Side-chain swaps in an antibody against a cellobiose-specific IIA protein

The surface covered by this antibody Fv is mostly helical, with exposed methionine, isoleucine and leucine at one end and charged and polar side chains around a tyrosine at the other. It belongs to the cellobiose-specific IIA component of a phosphotransferase system (PTS) from Bacillota. All structures and binding outcomes described here come from computation, and none has been measured.

Target sequence: MNNEMTTVAMQMILHAGDARTYIVEALQNIKIFNFEVAKEKIAQAEKELIEAHQTQTKVLQEEANGMKHELYVLFIHAQDTLMTIKSEYELARQLIEIFESIDERLKKVGV

Starting antibody: VH: QVQLVQSGAEVKKPGASVKVSCKASGYTFTDYYIHWVRQAPGQGLEWMGYINPKDGDTKYAQNFQDRVTMTRDTSISTAYMELSRLRSDDTAVYYCARALRVGSPNSGFAYWGQGTTVTVSS VL: DIVMSQSPSSLSASVGDRVTITCKSSQSIVDDEYQLNLLAWYQQKPGKSPKLLIYWALIRASGVPDRFSGSGSGTDFTLTISSLQPEDFATYYCQQSLRGSTFGQGTKLEIK

This is the structural model for those sequences.
Amino acid sequence: MNNEMTTVAMQMILHAGDARTYIVEALQNIKIFNFEVAKEKIAQAEKELIEAHQTQTKVLQEEANGMKHELYVLFIHAQDTLMTIKSEYELARQLIEIFESIDERLKKVGV
Amino acid sequence: QVQLVQSGAEVKKPGASVKVSCKASGYTFTDYYIHWVRQAPGQGLEWMGYINPKDGDTKYAQNFQDRVTMTRDTSISTAYMELSRLRSDDTAVYYCARALRVGSPNSGFAYWGQGTTVTVSS
Amino acid sequence: DIVMSQSPSSLSASVGDRVTITCKSSQSIVDDEYQLNLLAWYQQKPGKSPKLLIYWALIRASGVPDRFSGSGSGTDFTLTISSLQPEDFATYYCQQSLRGSTFGQGTKLEIK
Repeated sequence: MNNEMTTVAMQMILHAGDARTYIVEALQNIKIFNFEVAKEKIAQAEKELIEAHQTQTKVLQEEANGMKHELYVLFIHAQDTLMTIKSEYELARQLIEIFESIDERLKKVGV
Repeated sequence: QVQLVQSGAEVKKPGASVKVSCKASGYTFTDYYIHWVRQAPGQGLEWMGYINPKDGDTKYAQNFQDRVTMTRDTSISTAYMELSRLRSDDTAVYYCARALRVGSPNSGFAYWGQGTTVTVSS
Repeated sequence: DIVMSQSPSSLSASVGDRVTITCKSSQSIVDDEYQLNLLAWYQQKPGKSPKLLIYWALIRASGVPDRFSGSGSGTDFTLTISSLQPEDFATYYCQQSLRGSTFGQGTKLEIK
């Protein structure tokens, strides 16, 4: 049981961390107005977040079915990491749309 | 399926240089660091350095700092390691290996090339 | 730089034995961002490339049998093979990846 929770927490951190790298790359591409690459990177981030979420969901389903899991500091940290990076993902998605719209308006006025 | 395919065996004289290639496939080449590791006959693994294919940034082990150059060509998904001023004790199998994580050199090497034998003899 | 010391250098054992290999780093190899031990274990057979067994001290890589387990934290780490199989006779290396990378000198596991 303890090894399973440690493995779950580390898998969540792995996938969430990889998602964050893609999110940062998406933001870097927004800076240079490369919105197609930014969208591609945000899609890669989404794939990693789905993997992290599936790992988390497995634990939640086990508790709903009556299995008890000891709460560990590492799992709390993994939850914080995952939720923080999901928030960054959602913001980055919105930033792509906002700046693409702004860029289109700037093109219309010749800048 | 991630694959790292290295160039063929080399025989060199002392004082020469060797350049080993590592062609990557099955993943986005610029997303992962490439490490170089060598192994002399009957000896352990010795880390030589890494390159970030995205921007070409490198870090070399101190023992190789003045003799090694790592480069890449992103258009053909290929990393290179060049070792100059070869000595007989540079005789080894040279491996390229891909880092586990996106955008980080840390956490271990998930995929390895087949190795390139370099023999330095007079 | 961070030195990795493995013990023992070589080991003879029989199929079915439980084997432990230790690895000690000269300083803590815990990363600041995720508080994870940046230690990996590799298996290498003669004439073959190394194969990743364990990363982050504890996590089995994909396809690695349950008999392999990692433990330890900070500076002291252990690889355990709970019941040796014929295919496990190989050389094993630990590796830190916090600052560049450093391998231990290896542990050769031979059939008795």

Numbering is sequential along each chain and follows no antibody scheme. Residues marked heavy or light are the antibody's, and all others are the target's.

At the start, the light chain covers the hydrophobic patch of Met10, Ile13 and Leu14. The heavy chain takes the polar end, where salt bridges join heavy Arg101 to Asp18, heavy Lys54 to Glu25 and heavy Asp31 to Lys41. Each mutant is made from, and compared with, the best design so far, called the reference.

The mutant light Y34V/I59M is expected to be a weaker binder. In the reference, light Tyr34 in CDR-L1 rests on Ile13, and light Ile59 in CDR-L2 lies against Thr7 and Met10. Valine has less reach than tyrosine and methionine is more flexible than isoleucine, so either could loosen the packing, but the mutant cannot be placed reliably.

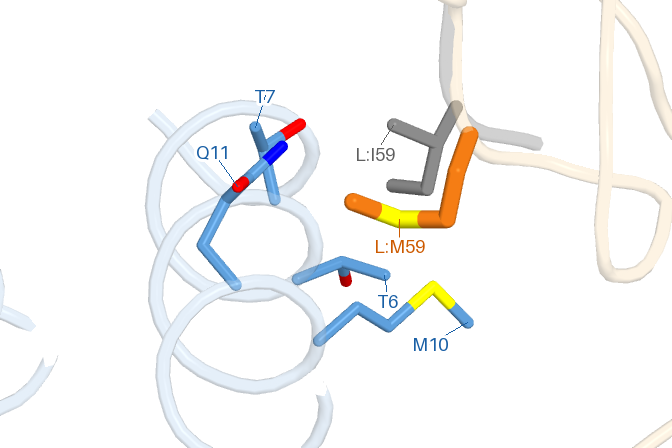
Light I59M, overlaid on the reference pose near target Thr6, Thr7, Met10 and Gln11, with the old side chain gray, the new one orange and target residues blue. The close-ups each come from a single predicted structure, whose polar contacts are dashed; the text follows the consensus of the predictions, so the two can differ.

Heavy V102L with light Q35G/I59L is predicted to be damaging. Heavy Val102 in CDR-H3 fits against Asp18, Thr21 and Tyr22, and its backbone hydrogen bonds to Asp18, while light Gln35 has no lasting contact. Leucine may be too long for that heavy-chain site, though three swaps and an uncertain pose leave the cause open.

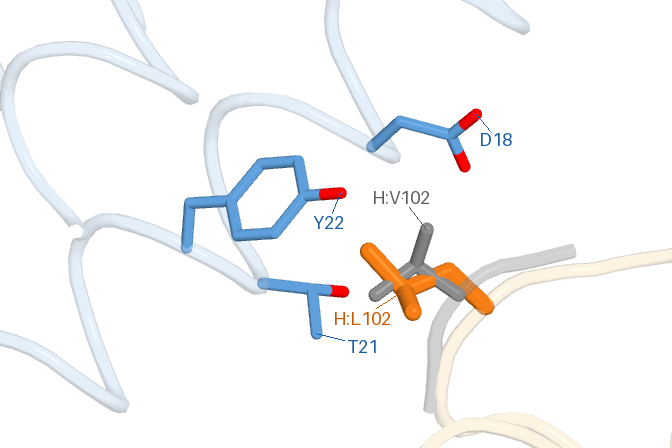
Heavy V102L beside target Asp18, Thr21 and Tyr22.

Pairing heavy T28N with light E33F also gives a weaker predicted binder. Heavy Thr28 only grazes Gln44, and light Glu33 has no steady partner on the target. With no dependable structure for the mutant, these sparse contacts do not explain the loss.

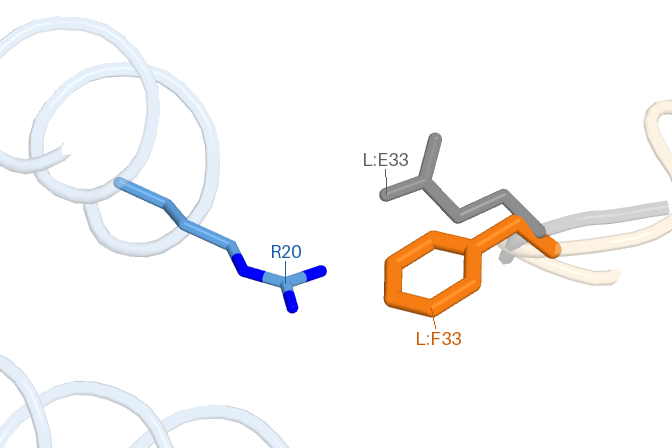
Light E33F, overlaid on the reference pose near target Arg20.

The single swap heavy G103D is predicted to be damaging. Heavy Gly103 just brushes Thr21. The new pose is uncertain, but aspartate adds bulk and negative charge near Glu25, and it may also restrict a backbone shape that glycine allows.

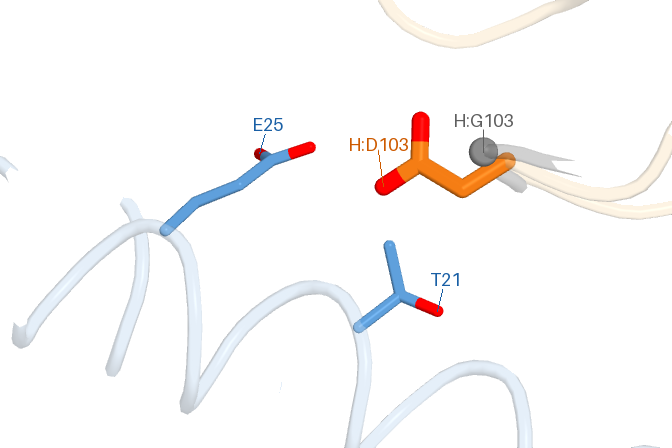
Heavy G103D, overlaid on the reference pose near target Thr21 and Glu25.

With light L36F, the antibody is expected to be a stronger binder. Light Leu36 packs against Met10 alone, whereas phenylalanine reaches both Met10 and Ile13. The broad ring probably buries more of the hydrophobic patch. This mutant becomes the reference.

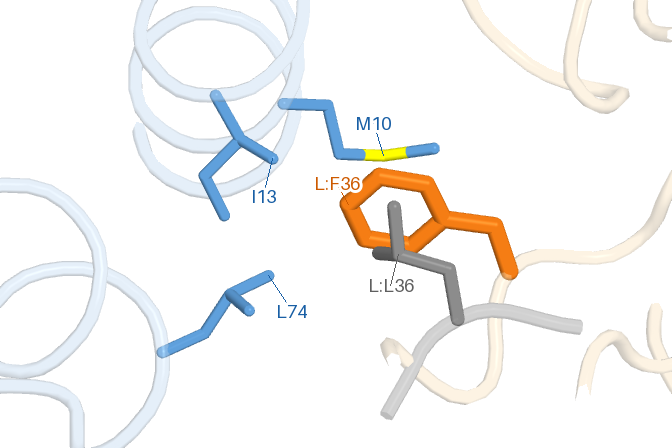
Light L36F beside target Met10, Ile13 and Leu74.

Heavy Y32H together with light W56Q/I59L is predicted to be advantageous. Heavy His32 drops the tyrosine's faint contact with Tyr22, and light Gln56 only skims Met10 and Leu14, which the tryptophan covers. Light Leu59 keeps the isoleucine's current contacts with Thr7, Met10 and Gln11, while light Phe36 gains Leu14. Removing the bulky tryptophan may let its neighbors settle, but no swap can be credited alone. All three are carried forward.

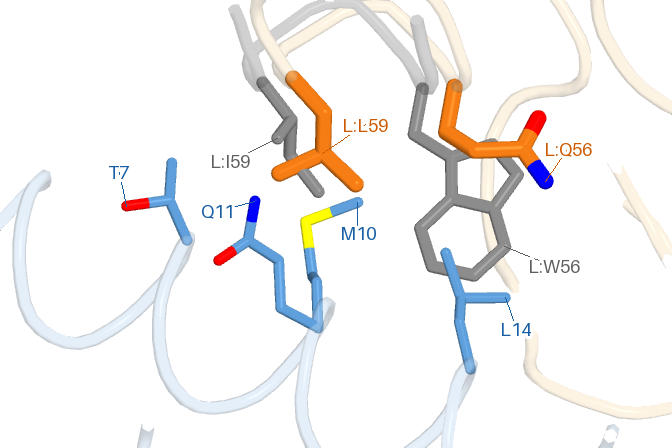
Light W56Q/I59L beside target Thr7, Met10, Gln11 and Leu14.

Heavy V102I is expected to make a much weaker binder. Isoleucine still meets Asp18 and Tyr22, but it loses the packing against Thr21 and the backbone hydrogen bond to Asp18. One extra carbon seems enough to unseat the residue, which suggests a tight site.

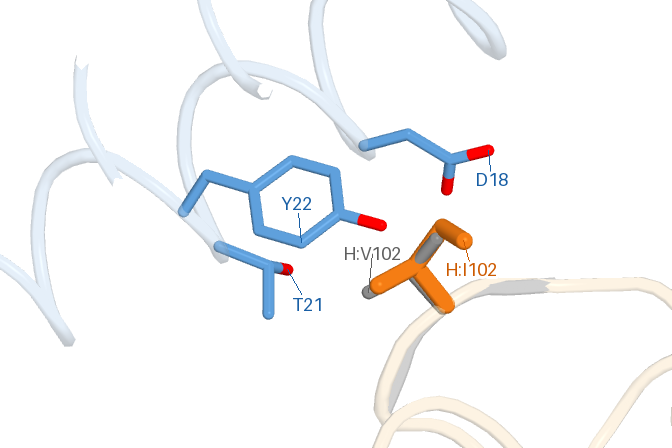
Heavy V102I beside target Asp18, Thr21 and Tyr22.

The prediction for heavy V102L plus light Y34E is severely damaging. No reliable pose emerges, so the reasoning rests on the reference, where light Tyr34 covers Ile13 and Leu14. Glutamate would bring a charge to those nonpolar residues, and leucine may crowd the site of heavy Val102.

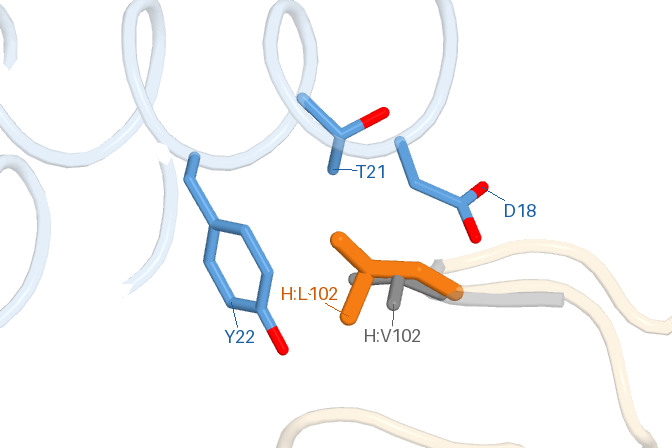
Heavy V102L, overlaid on the reference pose near target Asp18, Thr21 and Tyr22.

Combining heavy V102L with light D32P/E33K yields a far weaker predicted binder, again without a trustworthy pose. Neither light Asp32 nor light Glu33 holds the target steadily, although proline could distort their loop. Heavy Leu102 has now appeared in three unfavorable mutants, which makes it a suspect without isolating its effect.

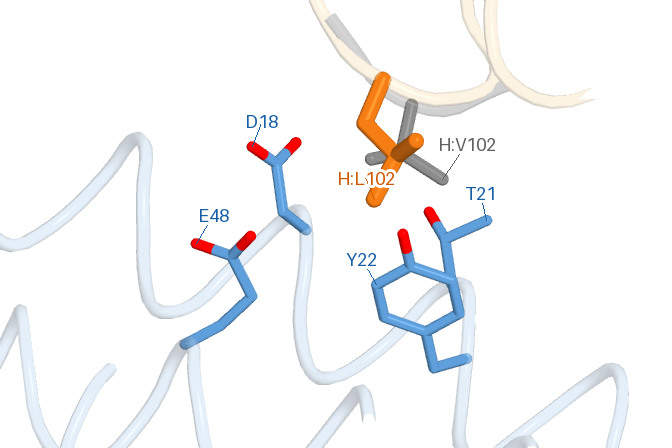
Heavy V102L beside target Asp18, Thr21, Tyr22 and Glu48.

Heavy V102P/G108P is expected to be a stronger binder. Heavy Pro102 keeps the packing against Asp18, Thr21 and Tyr22 but, lacking an amide hydrogen, gives up the backbone hydrogen bond. Heavy Asp31 also loses its hydrogen bond and packing with Tyr22, and heavy position 108 has no steady contact before or after. Since no contact is added, the benefit may come from a stiffer CDR-H3, through either proline or both. The pair joins the reference.

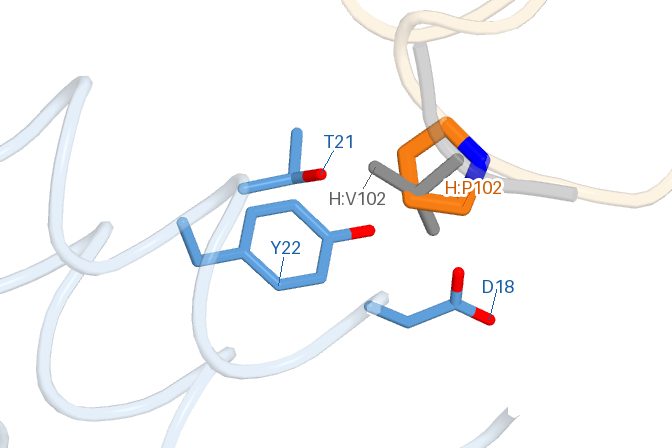
Heavy V102P beside target Asp18, Thr21 and Tyr22.

On its own, heavy R101S is predicted to be highly damaging. Heavy Arg101 lies along Leu14 and Asp18 and forms a salt bridge with the latter, spanning the nonpolar and charged parts of the surface. The mutant's pose is unresolved, but a short, neutral serine could probably do neither job.

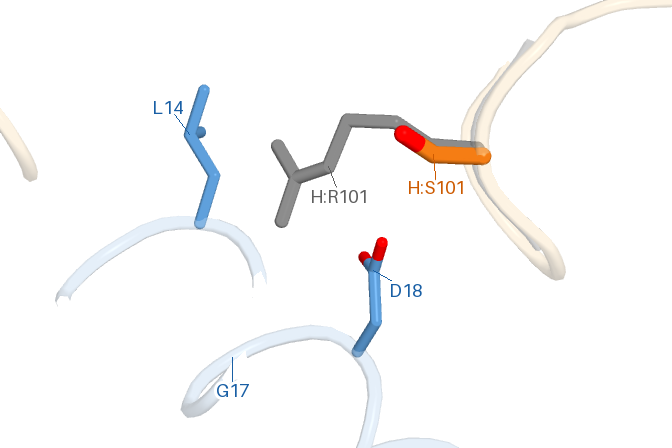
Heavy R101S, overlaid on the reference pose near target Leu14, Gly17 and Asp18.

Heavy P102V with light F36L restores two starting residues, and the result is expected to be a much weaker binder. Both positions keep their packing partners, and the valine backbone hydrogen bonds to Asp18 and Thr21. Heavy Asp31 regains its hydrogen bond to Tyr22, light Tyr34 trades Leu14 for His77 and Thr81, and heavy Arg101 stops packing against Asp18. These mixed changes do not readily explain so large a drop, and they show that extra hydrogen bonds need not improve a prediction.

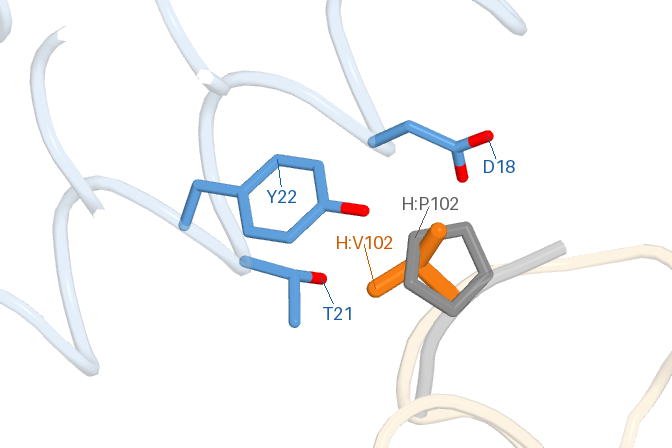
Heavy P102V beside target Asp18, Thr21 and Tyr22.

For heavy P102Q, the predicted effect is strongly damaging. A compact ring against Asp18, Thr21 and Tyr22 gives way to a long, flexible, polar side chain, and no convincing pose results. This is consistent with limited room at the site.

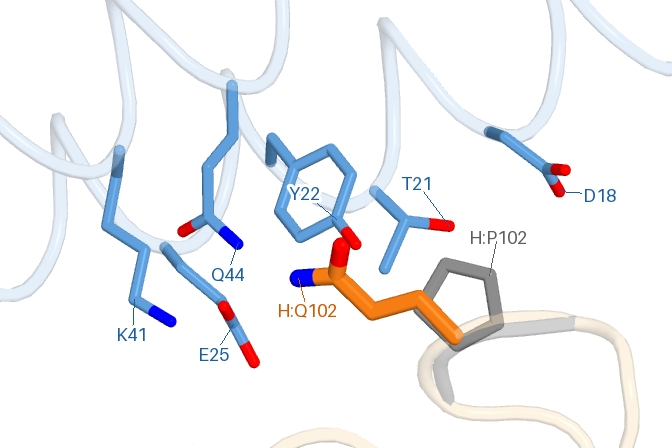
Heavy P102Q, overlaid on the reference pose near target Asp18, Thr21, Tyr22, Glu25, Lys41 and Gln44.

The mutant carrying heavy K54H and light F36L/L59I is expected to be a far weaker binder. Histidine, shorter and mostly neutral, is unlikely to keep the salt bridge from heavy Lys54 to Glu25, and both light swaps alter residues that cover Met10. The pose is uncertain, and the effects cannot be separated.

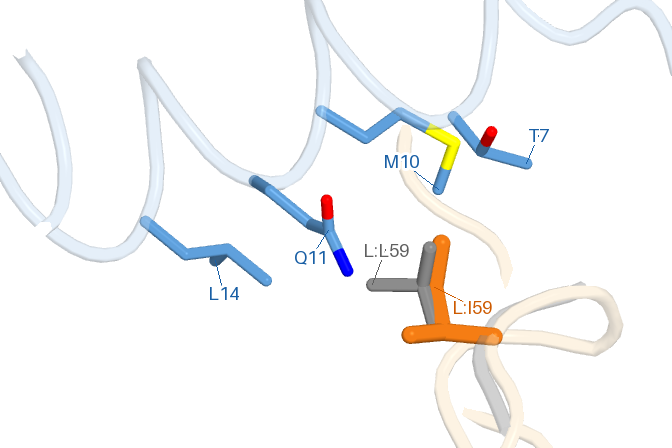
Light L59I, overlaid on the reference pose near target Thr7, Met10, Gln11 and Leu14.

The best design overall carries heavy Y32H/V102P/G108P and light L36F/W56Q/I59L. It is expected to be a much stronger binder than the start, and its interface is modelled with moderate confidence.

Final antibody: VH: QVQLVQSGAEVKKPGASVKVSCKASGYTFTDHYIHWVRQAPGQGLEWMGYINPKDGDTKYAQNFQDRVTMTRDTSISTAYMELSRLRSDDTAVYYCARALRPGSPNSPFAYWGQGTTVTVSS VL: DIVMSQSPSSLSASVGDRVTITCKSSQSIVDDEYQFNLLAWYQQKPGKSPKLLIYQALLRASGVPDRFSGSGSGTDFTLTISSLQPEDFATYYCQQSLRGSTFGQGTKLEIK

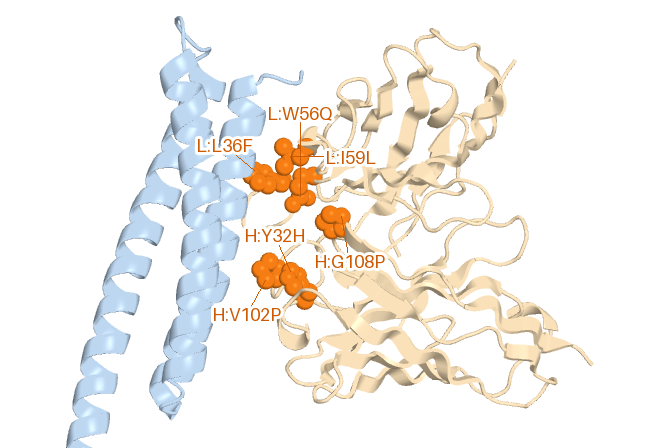
The whole final complex, with the target pale blue, the antibody pale orange and side chains that differ from the start as orange spheres.

On the target's hydrophobic patch, the predictions favor aromatic and aliphatic cover: light Phe36 across Met10, Ile13 and Leu14, light Tyr34 on Ile13 and Leu14, and light Leu58 and Leu59 against Met10. At the polar end, they favor complementary charges, most clearly heavy Arg101 against Asp18, with heavy Lys54 facing Glu25 and heavy Asp31 facing Lys41. Heavy position 102 does best with a compact nonpolar residue, especially proline in the company of heavy Pro108. The predictions argue against longer side chains at heavy 102, aspartate at heavy 103 and serine in place of heavy Arg101, and, less directly, against giving up the rings at light 34 and 36.